Fitting a nanobody to a carrier domain

A lone tryptophan sits on a helix of our target, a carrier domain-containing protein from Actinomycetes, with nonpolar and acidic neighbours around it. What should a nanobody offer such a surface? Every structure and outcome here is a prediction model's view of the interface, and none is a laboratory measurement.

The target: MSETDNRMASETLLAWVVDECKQLGLRVTGGDDDFFEAGGTSLTAVKLIERAEREFGDDSLPADELFTDSRITDIVASIQRNTKPADAVTD

The starting binder: QLQLVESGGGLVQAGGSMRLSCAASGSVDSSLRGWHRQAPGKQRELVAAILGGVAQYDDSVKGRFTISRDNTKNTVYLQMNSLKVEDTAVYYCARYVRRGGEYSWYWGQGTQVTVSS

Predicted structure:
């Protein structure tokens, strides 16, 4: 597995978070932007959490992590860290 | 268990088009989906990835290939237009999943695409 393959996967998740934030009305363009500085509120945070849970599963974007580390790249890392392992997937 | 089955491959003339399909069965825990390919004598490479409505492509296929998925999220497609001999490869449907705390691609068995000049 090449470093390029992992980078594209990470870039795709980043692009997804950016796109969801834009749909919520935020001024987000990239990973260094801060969710709340870009116009995020408690309401849009709840909506983002709901969208993440719909896509990645329950508890995939914990509210305490979002309110603590709110850069877009931090949100991506939180989702990756909290997505349920694929222990039902066998090689 | 997740099982990925590719279909739609075959022989096509350069400049032609072909659509690959990937059916998934079993438990699915990741929405990030991709297509990889492996040409003779080369390493497997990711050519397209999709998550929700967001798609990304390797530079070598941009503008020619389109990744998409159906409404059920059970089937993923790769539409390949303006095919070149260099596109000849085994194409693998894949999911980017977390196992043991690490993310990696999980691939199907592959479908052969052969582009003749």

Numbering is sequential along each chain, with no antibody scheme. Mutations always belong to the binder, and each step is compared with the baseline, the best design so far.

Is the variant with L32W, Y96T and V97Y an upgrade or a downgrade? In CDR1, L32 rests on target A9 and T12; in CDR3, Y96 meets target A9 and V97 meets target A86. A large predicted downgrade, with no reliable binding pose. Tryptophan may crowd the helix while threonine falls short of it, but the effects cannot be separated. We keep the start.

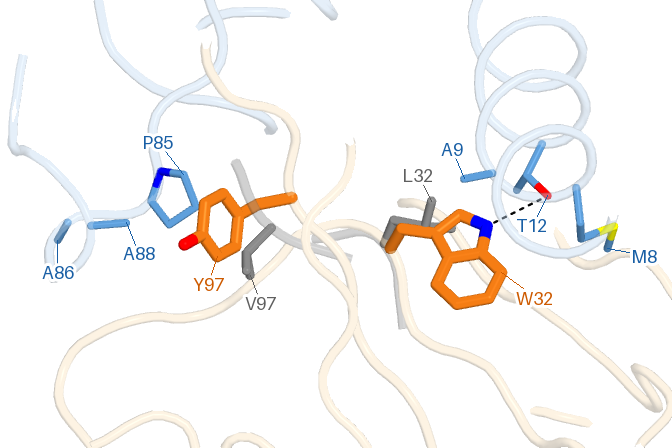
L32W and V97Y near target A9, T12 and A86, with old side chains gray, new ones orange and target residues blue. Only one of the repeated predictions is pictured each time, with dashes for its possible hydrogen bonds; the discussion ignores those that don't recur across predictions.

How would binding shift with L32Q and D58W? L32 covers target A9 and T12, while D58 in CDR2 only grazes target M8. It is predicted to weaken sharply, and the binder cannot be placed with confidence. A polar amide may be a poor partner for the methyl groups that leucine covers.

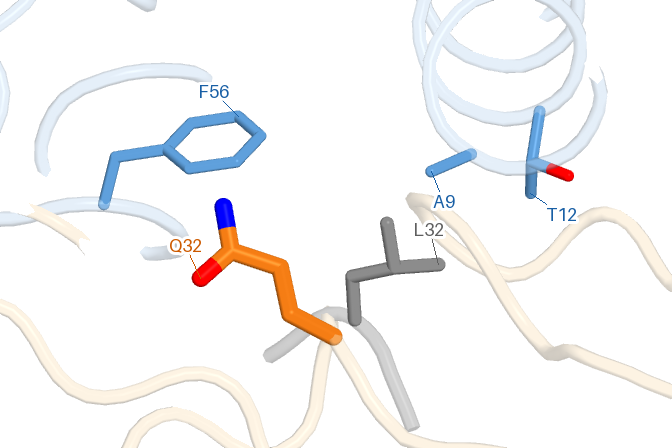
L32Q, laid onto the earlier pose, near target A9, T12 and F56.

Are L51F, V97I and R98D harmful or helpful? L51 in CDR2 nestles among target L13, W16, E55 and F56. V97 touches target A86, and R98 lies against target P85, hydrogen-bonding to the backbones of T83 and A86. Very harmful, by prediction, and no convincing complex forms. Phenylalanine may fit badly, or an acidic target may repel the aspartate.

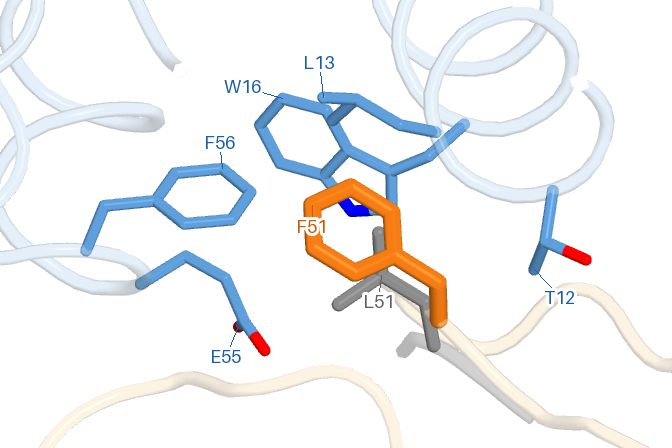
L51F, laid onto the earlier pose, among target L13, W16, E55 and F56.

Do Q56S and R98L bring a gain in affinity? Q56 in CDR2 leans on target T12, and R98 holds target T83, P85 and A86. No, predicted affinity drops steeply, leaving the pose uncertain. Serine may be too short to cover the helix, though neither mutation is tested alone.

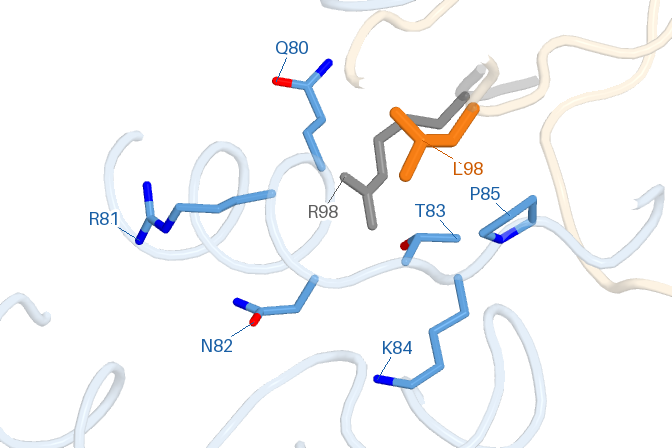
R98L beside the target stretch from Q80 to P85.

How would you rate D29L with W105K? D29 in CDR1 brushes target A86, and W105 in CDR3 sits against target A9. Most likely very harmful, since the model finds no dependable arrangement. Trading a broad ring for a flexible, charged chain plausibly spoils a nonpolar contact.

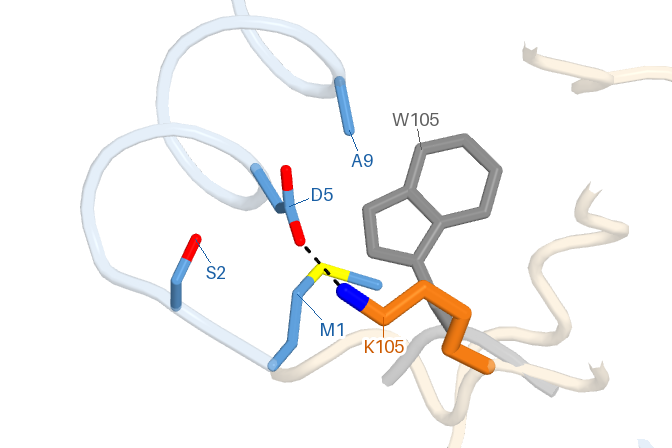
W105K near target M1, D5 and A9.

What happens to affinity with D29G, L51A and R98L? D29 skims target A86, L51 fills the patch around target W16 and F56, and R98 follows the target loop at P85. Predicted affinity falls a long way, with no settled pose. Alanine probably leaves much of that patch uncovered.

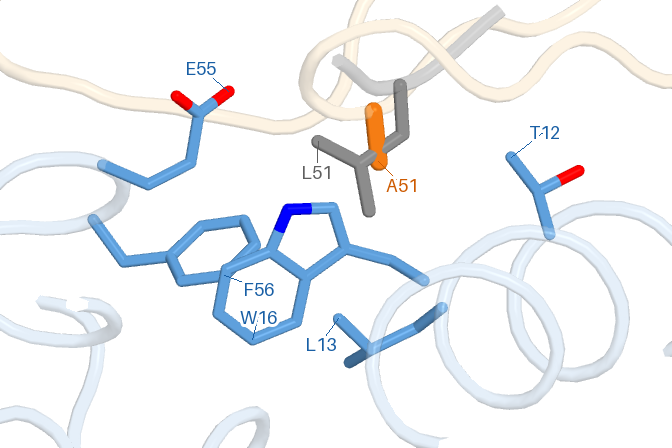
L51A among target L13, W16, E55 and F56.

Are D29S, R99K and Y103H an upgrade or a downgrade? D29 hardly reaches target A86, R99 forms a salt bridge with target D91, and Y103 lies on target Q80 and hydrogen-bonds to its backbone. A severe downgrade in the model. The substitutions look mild, and without a trustworthy pose there are no contacts to explain the loss.

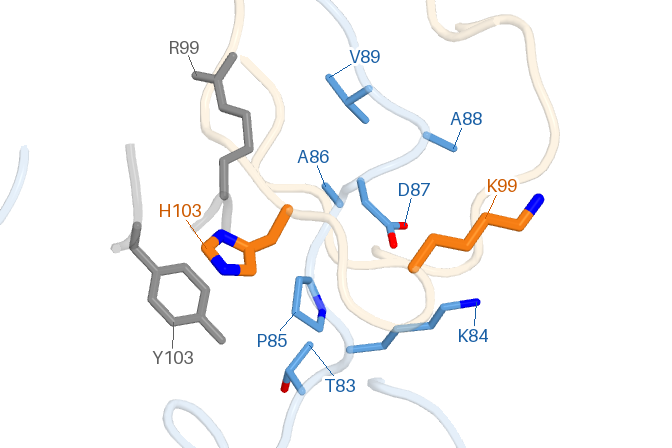
Y103H and R99K, laid onto the earlier pose, beside target T83 through V89.

How would binding shift if the binder took on Q56Y and W105V? Q56 touches target T12 and W105 touches target A9, a helical turn apart. We expect it to weaken greatly, as no clear docking emerges. The pair may put too much bulk at one spot and too little at the other.

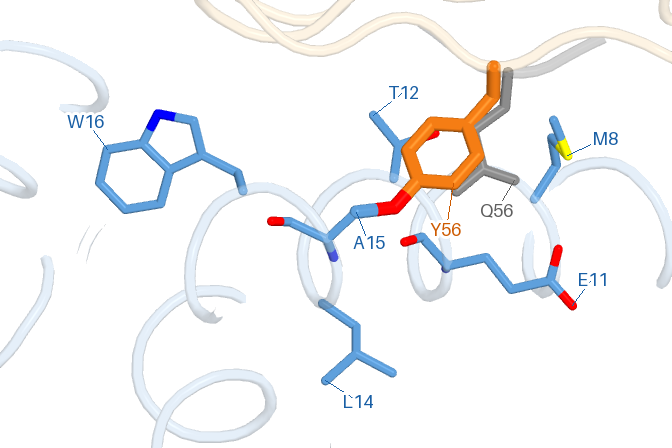
Q56Y near target M8, E11, T12 and A15.

Do L51F, R98G and S104G help or harm the complex? L51 sits by target W16 and F56, R98 by target P85, and S104 against target M1. They are predicted to harm it badly, and the pose is unresolved. Phenylalanine is again a suspect, but two glycines could also loosen CDR3. The start is still our baseline.

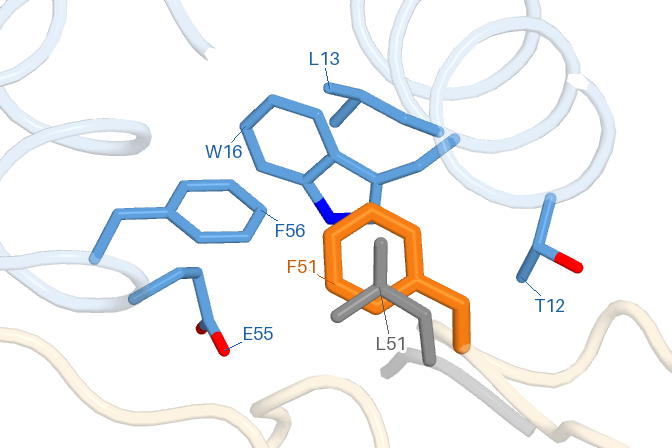
L51F beside target L13, W16 and F56.

Are D29G and G53R gain-of-affinity substitutions? D29 just brushes target A86, and G53 in CDR2 has no lasting contact. Yes, predicted affinity improves. R53 forms a salt bridge with target D19 and both touches and hydrogen-bonds to target Q23, while G29 makes no steady contact. A long, positive side chain reaching an acidic residue is the likely reason, although glycine may contribute. Both mutations enter the baseline.

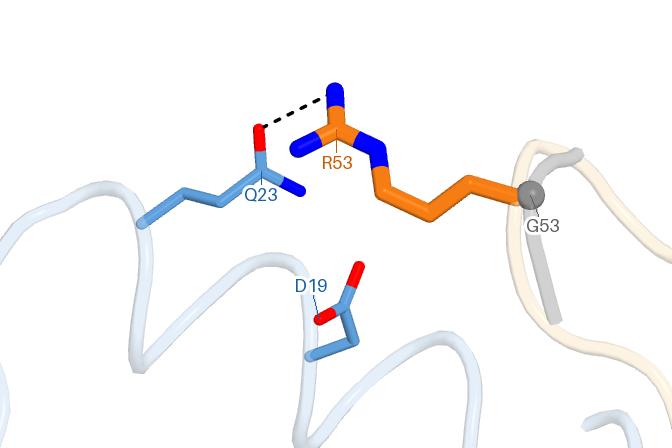
G53R with target D19 and Q23.

How would you rate S30N with Q56F? S30 has no regular partner, while Q56 now rests on target E11 and T12. Strongly harmful, the prediction says, with no credible pose. A rigid, nonpolar ring may suit this partly polar spot less well than glutamine. The baseline stands.

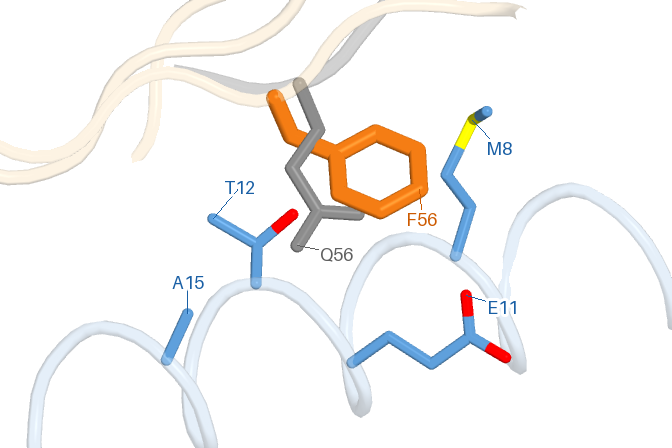
Q56F near target M8, E11, T12 and A15.

What happens to affinity when S31N, R98L and S104T are introduced? S31 grazes target E55, and S104 now has no steady contact. R98 touches target P85 and hydrogen-bonds to the backbones of R81, T83 and A86. Predicted affinity rises. N31 settles against target E55 with hydrogen bonds, including one between backbones. L98 keeps the contact with target P85, and T104 skims target M1. Binder A49 and W105 also pick up target M8 and M1, respectively.

The new hold on target E55 may outweigh the lost bonds, with leucine sufficient for a proline ring. All three mutations carry forward. Notice that R98L has also appeared in two losing variants: a group's result cannot be pinned on each member.

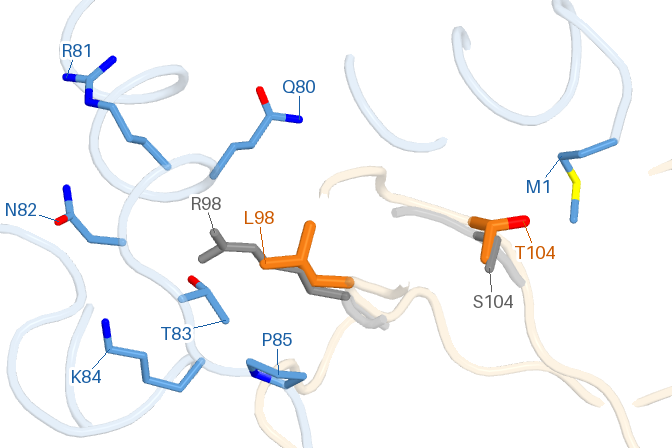
R98L and S104T with target M1 and Q80 through P85.

Is the variant with G52N and Y103W an upgrade or a downgrade? G52 lightly touches target W16 and E55, and Y103 holds target Q80. A predicted upgrade. N52 hydrogen-bonds to target E20, while W103 keeps the bond to the backbone of target Q80 and spreads onto T83. Binder V28 and W105 let go of target A86 and M1, respectively, but the added polar bond and broader ring seem to repay that. Both mutations join the baseline.

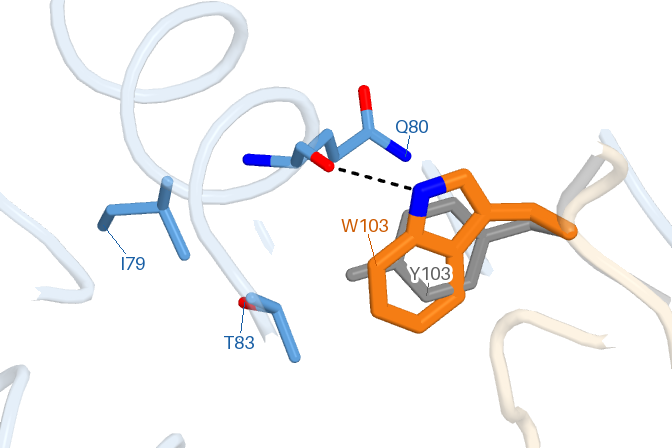
Y103W beside target I79, Q80 and T83.

How would binding shift with S27G, G29S and S30R? S27 hydrogen-bonds to the backbone of target D87, G29 skims target E55 through G57 along with T83 and K84, and S30 rests on target F56. It is expected to weaken drastically, and no firm pose remains. CDR1 may lack room for larger side chains here, and it also gives up a hydroxyl at position 27.

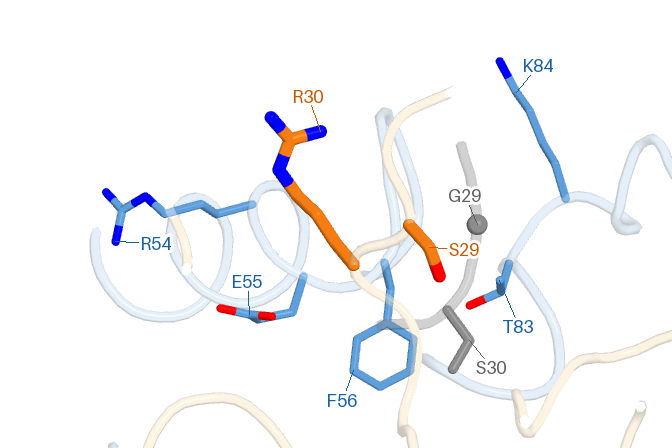
S30R and G29S, laid onto the earlier pose, near target E55, F56, T83 and K84.

Are Q56T and Y96G harmful or helpful? Q56 now covers target M8 and T12, and Y96 covers target A9. Harmful in the model, though less so than the earlier losses. T56 hydrogen-bonds to target T12 and CDR3 gains contacts around target T83, but G96 has no steady partner. Binder S30 also leaves target F56, and binder N31 loses its bonds to the backbone of target E55. Removing the ring may unsettle neighbouring CDR1.

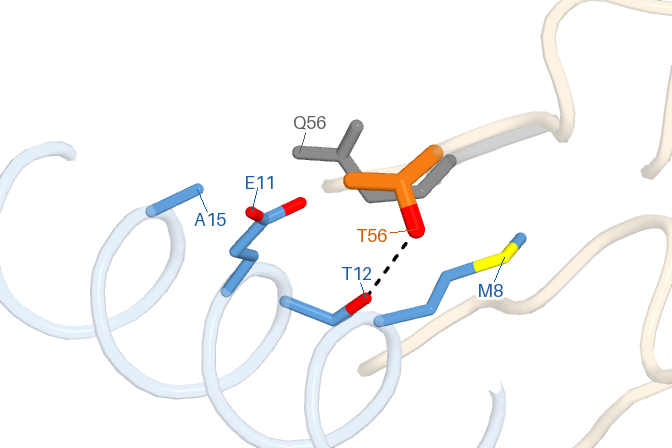
Q56T near target M8, E11 and T12.

Do V54L and Y57L increase affinity? V54 lies on target A15, W16 and D19, while Y57 scarcely meets target M8. No, computed affinity is much lower. Both leucines keep the same partners, yet binder N52 loses its bond to target E20, moving against E55, and binder R53 no longer rests on target Q23. Extra length at position 54 may displace CDR2, although these modest changes hardly explain so large a fall.

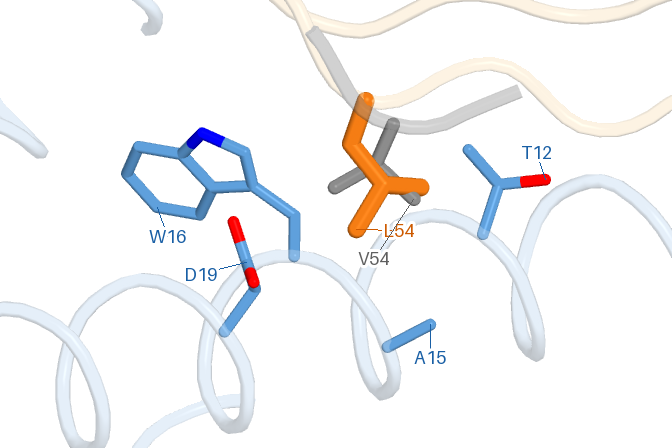
V54L against target A15, W16 and D19.

How would you rate G29L with L98V? G29 sits lightly between the target segments around F56 and K84; L98 touches target P85 and shares a backbone hydrogen bond with A86. Very harmful, according to the prediction. L29 reaches target K84 and V89, and V98 keeps the old contacts while adding target T83. Elsewhere, binder A49 leaves target T12 and binder W105 loses its bond to target D5. Bulk at position 29 may lever the binder away from that helix.

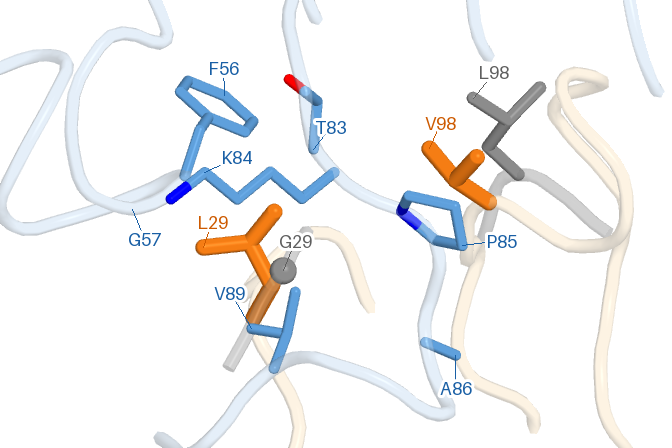
G29L and L98V near target T83, K84, P85 and V89.

What happens to affinity with G29R, L32M and L51Y? G29 lies close to target F56 and K84, L32 covers target A9 and T12, and L51 occupies the patch beside target W16. Predicted affinity plunges, and the binder has no reliable placement. Crowding is plausible, since arginine and tyrosine both need more room than the residues they replace.

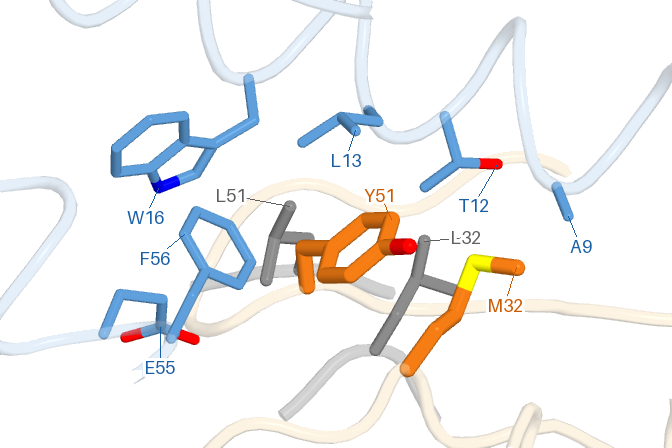
L51Y and L32M, laid onto the earlier pose, near target A9, T12, W16 and F56.

Are Y96G and L98R an upgrade or a downgrade? Y96 rests on target A9, while L98 holds target P85 and A86. A large predicted downgrade. G96 loses contact, R98 moves to target Q80 and T83, and binder W103 reaches target N6 and A9. CDR1 loses the same contacts with target E55 and F56 as in the other Y96G variant, which suggests that the tyrosine helps position that loop.

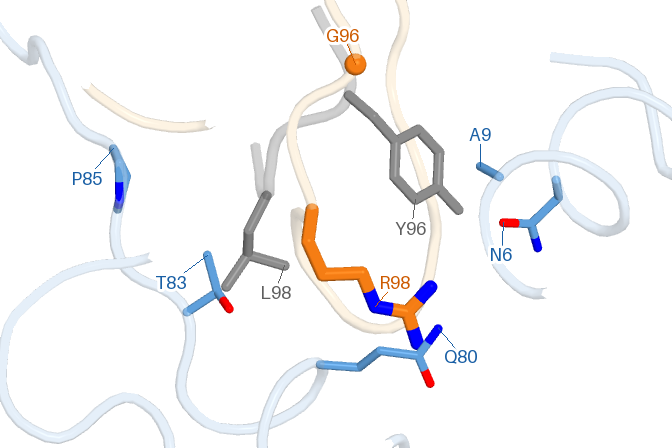
L98R and Y96G near target A9, Q80, T83 and P85.

The best design is therefore the baseline carrying D29G, S31N, G52N, G53R, R98L, Y103W and S104T. It has a confidently modelled interface and is predicted to bind far better than the start.

Its sequence: QLQLVESGGGLVQAGGSMRLSCAASGSVGSNLRGWHRQAPGKQRELVAAILNRVAQYDDSVKGRFTISRDNTKNTVYLQMNSLKVEDTAVYYCARYVLRGGEWTWYWGQGTQVTVSS

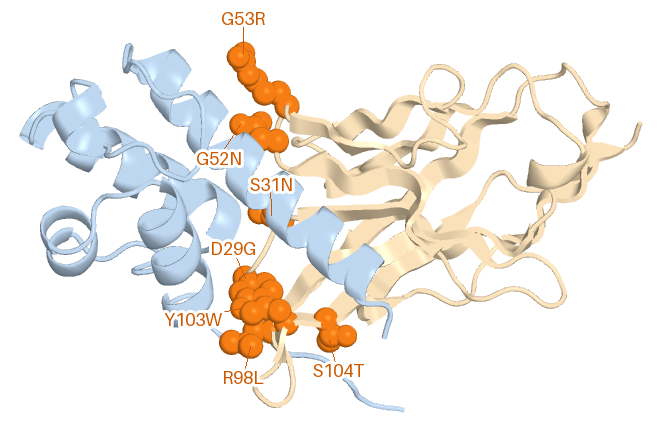
The final complex, with the target pale blue, the binder pale orange and side chains that differ from the start as orange spheres.

So what does this target want? Around its W16, the predictions favor medium-sized aliphatic side chains, binder L51 and V54, bordered by polar partners for its acids: R53 for target D19, N52 for target E20 and N31 for target E55. Along target M8, A9 and T12, they favor keeping binder L32, Q56 and the aromatic Y96 and W105. Toward the target's tail, they favor a broad ring at binder position 103 against target Q80 and T83, and leucine at 98 against target P85.

They disfavor variants that enlarge binder positions 29, 30 or 54, replace L51 with alanine or a ring, put a ring at 56, or strip the rings from 96 and 105. Because the mutations come in groups, each preference is an inference. A new local contact can accompany losses elsewhere, so judge a mutation by the whole predicted interface.